The target is a tetratricopeptide repeat-containing protein from Staphylococcaceae.

Target sequence: MSLPYEDALKNGRQEEALKQIFNSIEEEPEVEVHYINGGNLLHTLGRDEEAEQFLQKAIDLNSQSTSAFYSLANIYYNHERYEEAIRLYLIAYTRNEKDADLNFMLAMSHINTQQPKAALQFFEVAHQEKPDDLDICFQYGLLCCQLSLFDPAEKLLTKVVDRTPHADAQYNLGLLKLVRDDDKVQASEHFKQAIDVQKDHHLAHHALKKISE

Starting minibinder sequence: MDEELLREFAEAVRSGDKRWIKRVAWAMNIAFQRQRKRMSEEARERYAEFLMRALFADEDDAERWRRR

In silico complex, binder last:
């Protein structure tokens, strides 16, 4: 089924898309997908109270809508209401356990509620489903560093820096070389690469200064 | 800043366990990277200096930390 506002959404014509979504709701007030798309767009525009109302209406219309629960959870996540977000993500999760983005958001939410070990299982699935998603590789690599799983961390972070300029990944690889290997030469090379990518990278500058002391 | 991490750092310092201190310092490093956009420039600079001292701490530094 073709949605009348699809073109405006895909091309970033946000005000036009929102008007067309409202028109679609007037014509078809019982179609939950209009409220999902409206809620998501309202959230993108920063109108989160309205976005929440739209997504709750979508849930009322179809209590089995995994995308409505996921979208509402994203709003709570972005407001740092992580425990509420986890509850909603888990409802969506029961029907979509292999969705990479959902697993990624569950992992990030568990990190933000001080449950880093629980986040591992969700990152594992997200990475299995999207092995070349560099945002997943980076955050999963950071978690591995945090948990002293340095060999997996090195593999993940190396994949990031091999495919894109990434200051934080370079910096954390440098720290990894110091902590695991006591290798100041390789660490310095990584810190310099971090600064080359981001000239004001505070941690890399401090690390280089500390090594030279 | 995560209060749980700060409490664990204090416990690690009191123990004198250099490996434990560095593990907690690493966790603080990661937390800082995730939150630094919400910090003032002065706060970021002070935290980075503290974090580097904790990450590079040797056995003598761990002993000094324990005495405090």
């Amino acid at each position: 089924m073709s949605l009348p506002y699809e073109d405006a959404l895909k091309n970033g014509r946000q005000e036009e898309a929102l008007k067309q979504i409202f028109n679609s709701i007037e014509e078809e007030p019982e179609v939950e997908v209009h409220y999902i798309n409206g809620g998501n767009l309202l959230h993108t525009l920063g109108r989160d109270e309205e976005a929440e109302q739209f997504l709750q209406k979508a849930i009322d219309l179809n209590s089995q809508s995994t995308s409505a629960f996921y979208s509402l959870a994203n709003i709570y996540y972005n407001h740092e209401r992580y425990e509420e977000a986890i509850r909603l993500y888990l409802i969506a999760y029961t029907r979509n356990e292999k969705d990479a983005d959902l697993n990624f958001m569950l992992a990030m939410s568990h990190i933000n509620t001080q449950q880093p070990k629980a986040a591992l299982q969700f990152f594992e699935v997200a990475h299995q489903e999207k092995p070349d998603d560099l945002d997943i590789c980076f955050q999963y690599g950071l978690l591995c560093c945090q948990l002293s799983l340095f060999d997996p961390a090195e593999k993940l972070l190396t994949k990031v820096v091999d495919r894109t300029p990434h200051a934080d990944a370079q910096y954390n690889l440098g720290l990894l070389k110091l902590v695991r290997d006591d290798d100041k030469v390789q660490a310095s090379e990584h810190f310099k690469q971090a600064i080359d990518v981001q000239k004001d990278h505070h941690l890399a500058h401090h690390a280089l200064k500390k090594i030279s002391e | 800043m995560d209060e749980e991490l700060l409490r664990e750092f204090a416990e690690a310092v009191r123990s004198g366990d250099k490996r434990w201190i560095k593990r907690v310092a690493w966790a603080m490093n990661i937390a800082f990277q995730r939150q630094r956009k919400r910090m003032s420039e002065e706060a970021r600079e002070r935290y980075a200096e503290f974090l580097m001292r904790a990450l590079f701490a040797d056995e003598d530094d761990a002993e000094r930390w324990r005495r405090r």

All structures and binding changes here are computed predictions, not lab measurements.

What happens if we change the binder's phenylalanine 32 to methionine? Phe32 sits in helix 2, against the target's Leu203. Predicted affinity is about the same, so the starting design remains the reference, the best design so far. Methionine also rests on Leu203, which suggests that this hydrophobic contact does not require an aromatic ring.

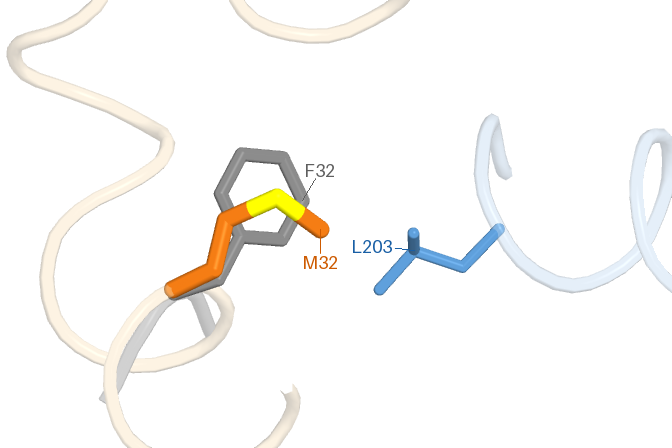
Phenylalanine 32 to methionine beside target Leu203, with the old side chain in gray, the new one in orange and the target residue in blue. Throughout, dashed lines are the polar contacts of just the one model drawn; the text counts only contacts that most of the models share.

How does helix 3 take two substitutions, leucine 51 to proline and leucine 55 to isoleucine? Leu51 grazes the target's Leu203, while Leu55 lies against its Leu175. The design scores far below the reference and is dropped. It cannot be placed on the target with confidence. Proline probably disrupts the helix, though the effects of the two substitutions cannot be separated.

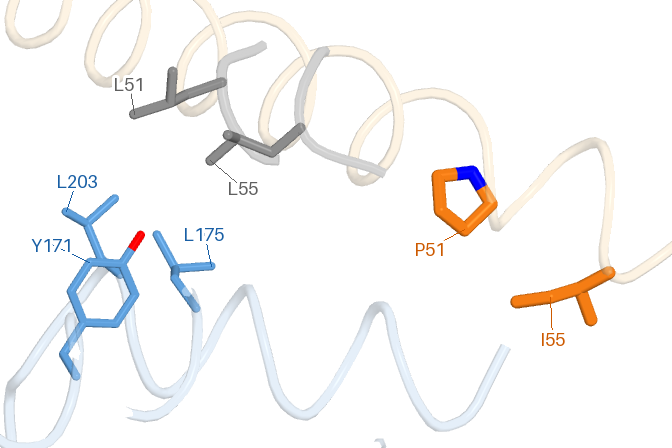
Leucine 51 to proline and leucine 55 to isoleucine, overlaid on the earlier design's pose near target Tyr171, Leu175 and Leu203.

What about arginine 44 to asparagine with leucine 51 to isoleucine? These helix 3 residues only brush the target, at His202 and Leu203 respectively. Computed binding holds level, and the reference stays. Neither new side chain makes a lasting contact, so both positions appear peripheral.

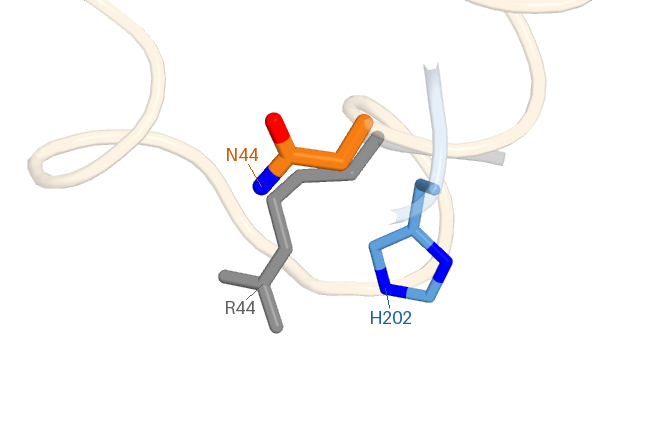
Arginine 44 to asparagine near target His202.

Does changing aspartate 2 to tyrosine matter? Asp2, in the binder's opening loop, touches the target's Gln114 and hydrogen-bonds to it. The design scores about even with the reference and is not kept. Tyrosine finds no stable partner, so the link to Gln114 seems to contribute little.

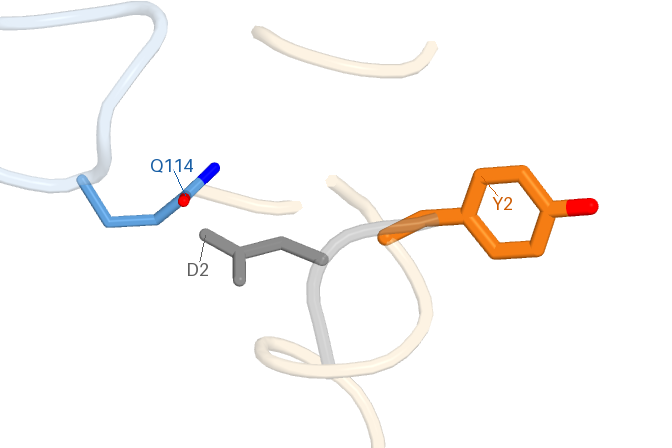
Aspartate 2 to tyrosine near target Gln114.

What does arginine 34 to leucine do? From helix 2, Arg34 leans on the target's Ile111 and hydrogen-bonds to its Gln139. The substitution is predicted to diminish binding greatly and is discarded. No reliable bound arrangement emerges. A plausible explanation is that this partly polar patch favors a long side chain with a polar or charged tip, which leucine lacks.

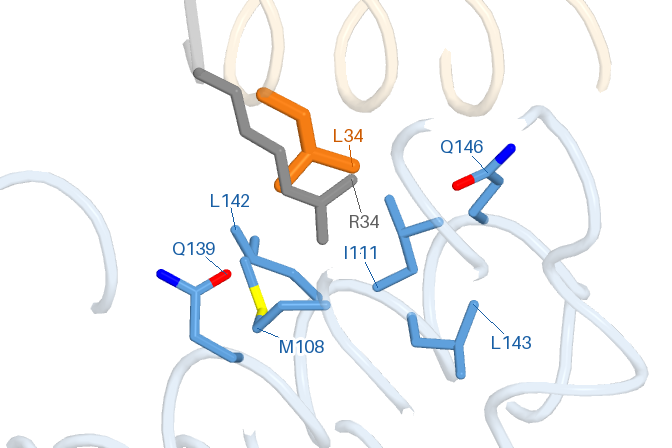
Arginine 34 to leucine among target residues including Ile111, Gln139, Leu142 and Gln146.

How does tryptophan 26 to leucine fare? Trp26, in helix 2, nestles among the target's Cys145, Gln146, Phe150, Leu175, Leu176 and Val179, and hydrogen-bonds to the Cys145 backbone. Predicted affinity is much higher, and this design becomes the reference.

Leucine keeps only the contacts with Phe150, Leu175 and Val179, but its neighbors gain some: binder Arg23, Asn29 and Ile30 now meet target Phe150, Leu175 and Cys145, respectively. Tryptophan may have been too bulky to let the helix settle against this hydrophobic patch. The gain comes even though binder Arg34 loses its hydrogen bond to target Gln139 and binder Leu55 leaves target Leu175.

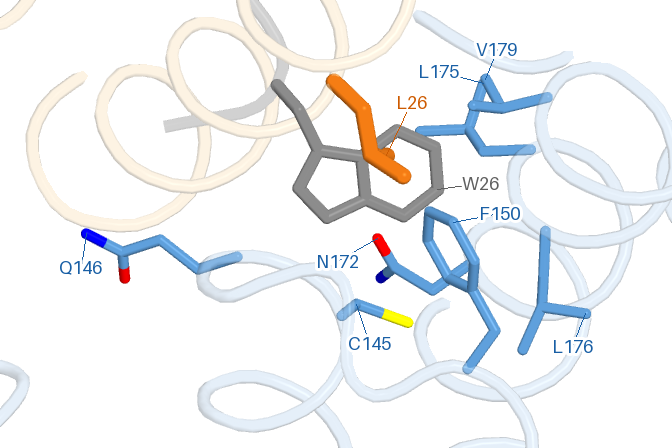
Tryptophan 26 to leucine among target residues including Cys145, Phe150, Leu175 and Val179.

What follows from changing lysine 18 to arginine? Lys18, also in helix 2, has no consistent contact with the target. Computed binding goes up, and Arg18 joins Leu26 in the reference. The arginine forms a salt bridge with the target's Asp182, and the binder's Lys22 gains one there too. Arginine's longer reach and broad charged tip probably help it engage the acid.

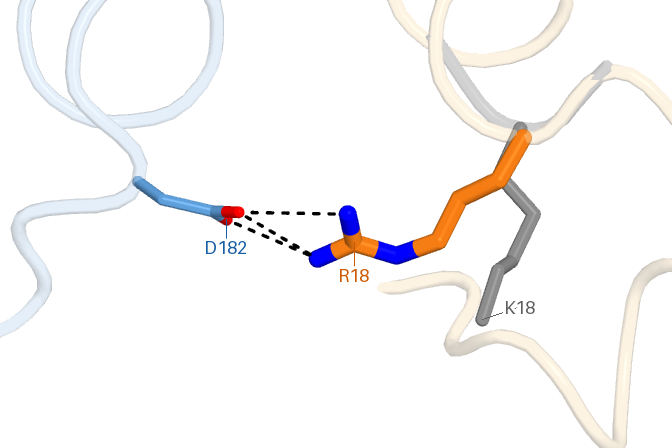
Lysine 18 to arginine near target Asp182.

What if two acids are shortened, glutamate 49 to aspartate and glutamate 59 to aspartate? Glu49 in helix 3 now just skims the target's His206, and Glu59 in helix 4 has no regular target partner. The design is inferior by the score and is set aside. The aspartates are as uninvolved as the glutamates were, though binder Met52 shifts from target Leu203 to Tyr171 and binder Glu45 stops resting on target His202. The contacts give no clear explanation, but aspartate's weaker preference for helices may contribute.

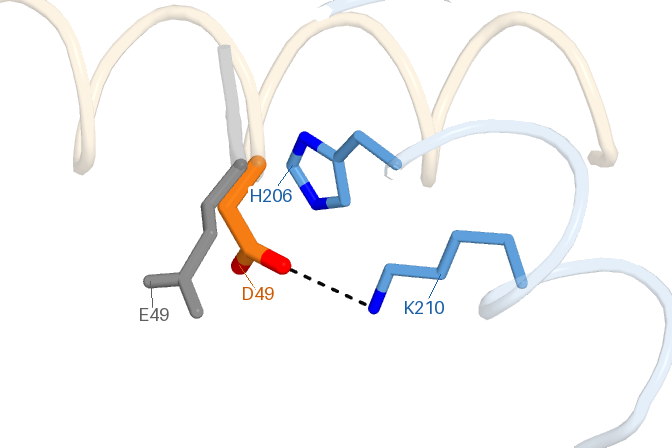
Glutamate 49 to aspartate near target His206 and Lys210.

What is the effect of lysine 22 to glutamate? Lys22, in helix 2, reaches three target residues: it hydrogen-bonds to the Leu178 backbone, lies along Val179 and pairs with Asp182. Computed binding goes down sharply, so lysine stays. Glutamate retains the Val179 contact but loses both polar interactions. It cannot donate the hydrogen bond, and its negative charge is probably repelled by Asp182.

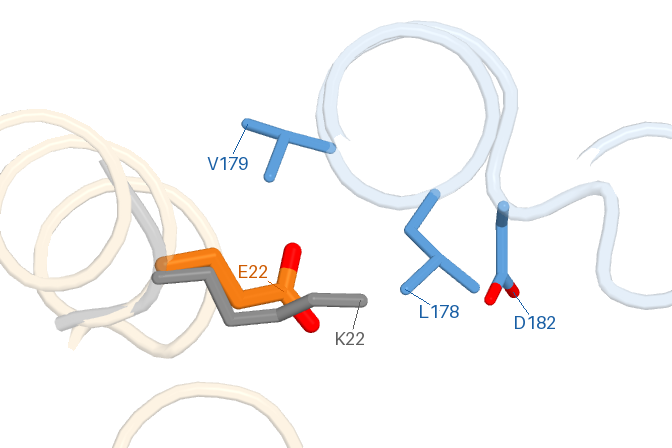
Lysine 22 to glutamate beside target Leu178, Val179 and Asp182.

How about arginine 53 to aspartate in helix 3? Arg53 makes only glancing contact with the target's Lys210. This design scores below the reference and is not carried forward. Asp53 does form a salt bridge with Lys210, while binder Glu45 no longer rests on target His202. The new bridge may be worth too little to offset placing aspartate in a helix.

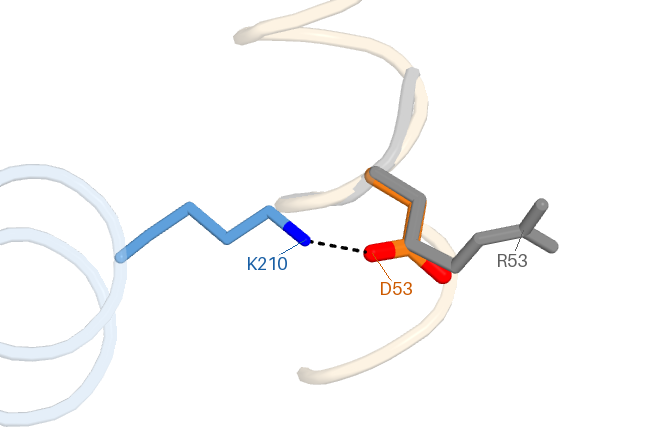
Arginine 53 to aspartate near target Lys210.

What comes of pairing asparagine 29 to aspartate with arginine 38 to glycine? Asn29, in helix 2, sits against the target's Tyr171 and Leu175 and hydrogen-bonds to the tyrosine. Arg38, in a loop, forms a salt bridge with the target's Glu80. The pair is predicted to boost binding, and both substitutions enter the reference.

Asp29 keeps the same contacts, Gly38 gives up the salt bridge, and binder Leu55 returns to target Leu175. A charged aspartate may accept a stronger hydrogen bond from Tyr171, or glycine may let the loop relax. Neither substitution is tested alone, so neither can take the credit.

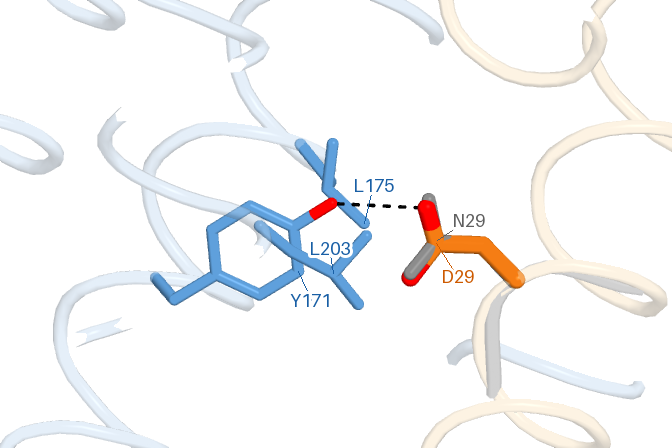
Asparagine 29 to aspartate with target Tyr171, Leu175 and Leu203.

Where does arginine 23 to phenylalanine lead? Arg23, in helix 2, lies against the target's Phe150. Predicted affinity is lower, and arginine is retained. The new ring touches both Phe150 and Val179 on the target, but binder Phe32 and Leu55 lose their respective contacts with target His202 and Leu175. A rigid ring here may nudge the rest of the binder out of position.

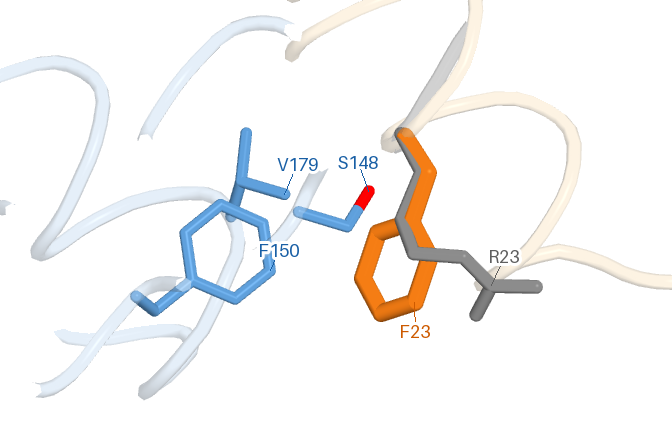
Arginine 23 to phenylalanine near target Ser148, Phe150 and Val179.

How do aspartate 2 to asparagine and leucine 26 to methionine perform together? Asp2 now hardly reaches the target's Gln114, while Leu26 fits against its Phe150, Leu175 and Val179. Computed binding is essentially unchanged, and the reference stands. Asn2 stays marginal, and Met26 adds target Cys145 and Leu176 to leucine's contacts. The patch seems to accept either medium-sized hydrophobic side chain, with no evident reward for the extra contacts.

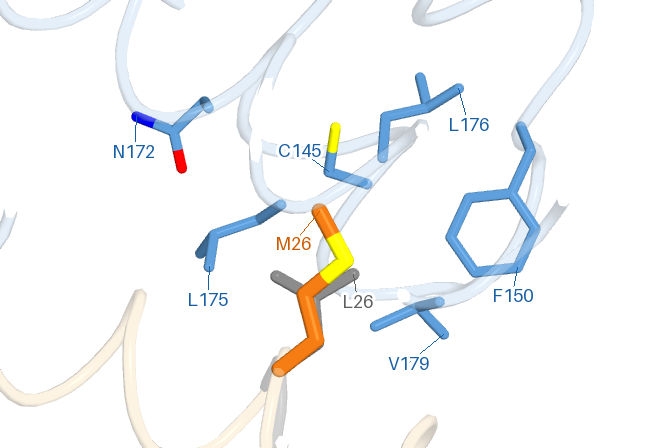
Leucine 26 to methionine among target residues including Cys145, Phe150, Leu175, Leu176 and Val179.

What happens when arginine 34 to leucine comes with glutamate 49 to threonine? In the current reference, Arg34 touches target Ile111 and hydrogen-bonds to target Gln146, while Glu49 brushes target His206. The design is far inferior by the score and is rejected. Its position on the target is too uncertain for contacts to be read. Leu34 alone caused a similar fall earlier, making it the likely cause, although threonine could contribute.

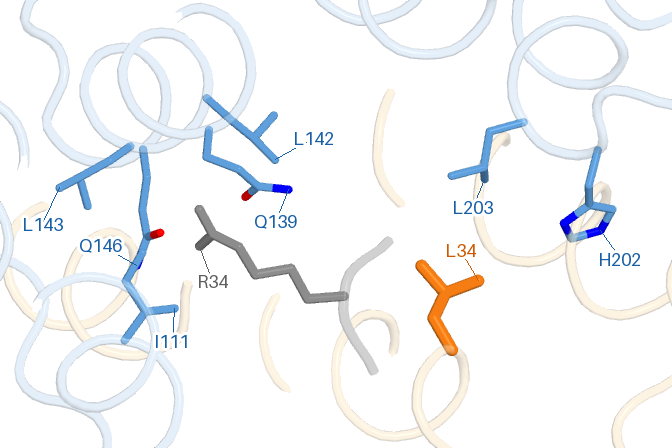
Arginine 34 to leucine, overlaid on the earlier design's pose near target residues including Ile111, Gln139 and Gln146.

Does arginine 34 to lysine make a difference? The same contacts with target Ile111 and Gln146 are at stake. Predicted affinity is comparable, and the reference keeps arginine. Lysine makes only light contact with the target's Ile111, Leu142 and Gln146. Taken with the leucine results, this suggests that a long, positively charged side chain matters more here than any particular hydrogen bond.

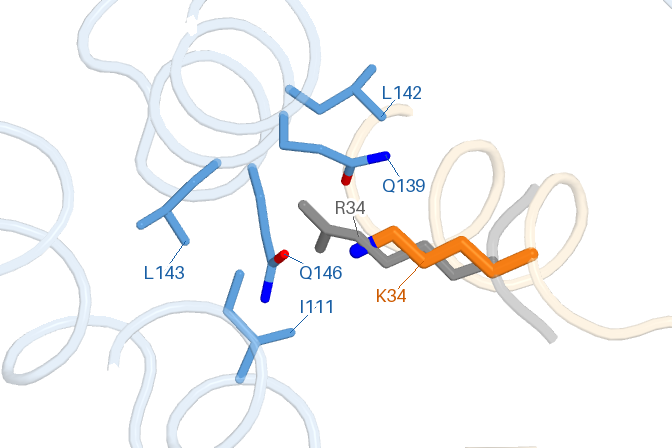
Arginine 34 to lysine among target residues including Ile111, Leu142 and Gln146.

What do arginine 23 to lysine and phenylalanine 56 to tyrosine do together? Arg23 rests on the target's Phe150, and Phe56, in helix 3, sits among its Leu178, Lys184, Ala207, Lys210 and Ile211. The pair is predicted to diminish binding and is not adopted. Lys23 still meets Phe150, and Tyr56 occupies the same pocket, hydrogen-bonding to the Ala207 backbone. However, binder Phe32 and Leu55 slip away from target His202 and Leu175. Either substitution could be responsible for that shift.

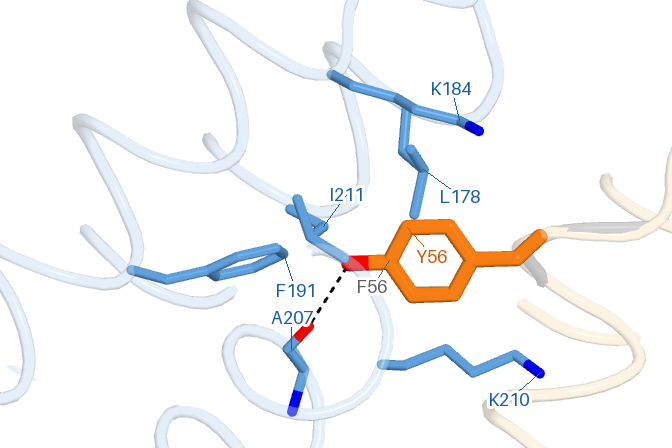
Phenylalanine 56 to tyrosine with target Leu178, Lys184, Phe191, Ala207, Lys210 and Ile211.

The best design overall combines lysine 18 to arginine, tryptophan 26 to leucine, asparagine 29 to aspartate and arginine 38 to glycine. It scores far above the starting design, and its interface is predicted with confidence.

Final sequence: MDEELLREFAEAVRSGDRRWIKRVALAMDIAFQRQRKGMSEEARERYAEFLMRALFADEDDAERWRRR

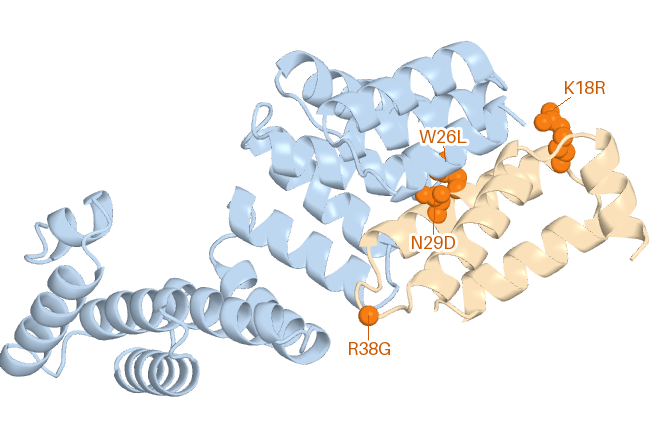
The final complex, with the target in pale blue, the binder in pale orange and the side chains that differ from the start as orange spheres.

Against this target, the predictions favor a binder whose helix 2 combines positive charge with a well-fitted hydrophobic face. Binder Arg18, Arg19 and Lys22 gather around the target's Asp182, with arginine preferred over lysine at 18 and lysine strongly preferred over glutamate at 22. Position 26 suits a medium-sized hydrophobic residue, leucine or apparently methionine, against target Phe150, Leu175 and Val179. Position 34 favors arginine or lysine, and position 23 does best with arginine among the residues tried. Asp29, hydrogen-bonded to target Tyr171, is favored in combination with Gly38.

The rest of the modelled interface includes binder Ile30 against target Leu142 and Cys145, binder Gln33 bonded to target Asn172, and phenylalanine or methionine at binder position 32 against target Leu203. On helix 3, Met52, Leu55 and Phe56 cover the target surface around Ala207, Leu175 and Ile211, while Glu45 hydrogen-bonds to the target's His202 and His206. Most of these positions are not varied alone, so their preferences are less certain.

The predictions argue against tryptophan at 26, glutamate at 22, leucine at 34, phenylalanine at 23 and aspartate at 53, and probably against proline within helix 3. They also give little reason to chase contacts for their own sake: a new salt bridge or hydrogen bond can accompany lower predicted affinity, while a smaller side chain that touches less can raise it greatly.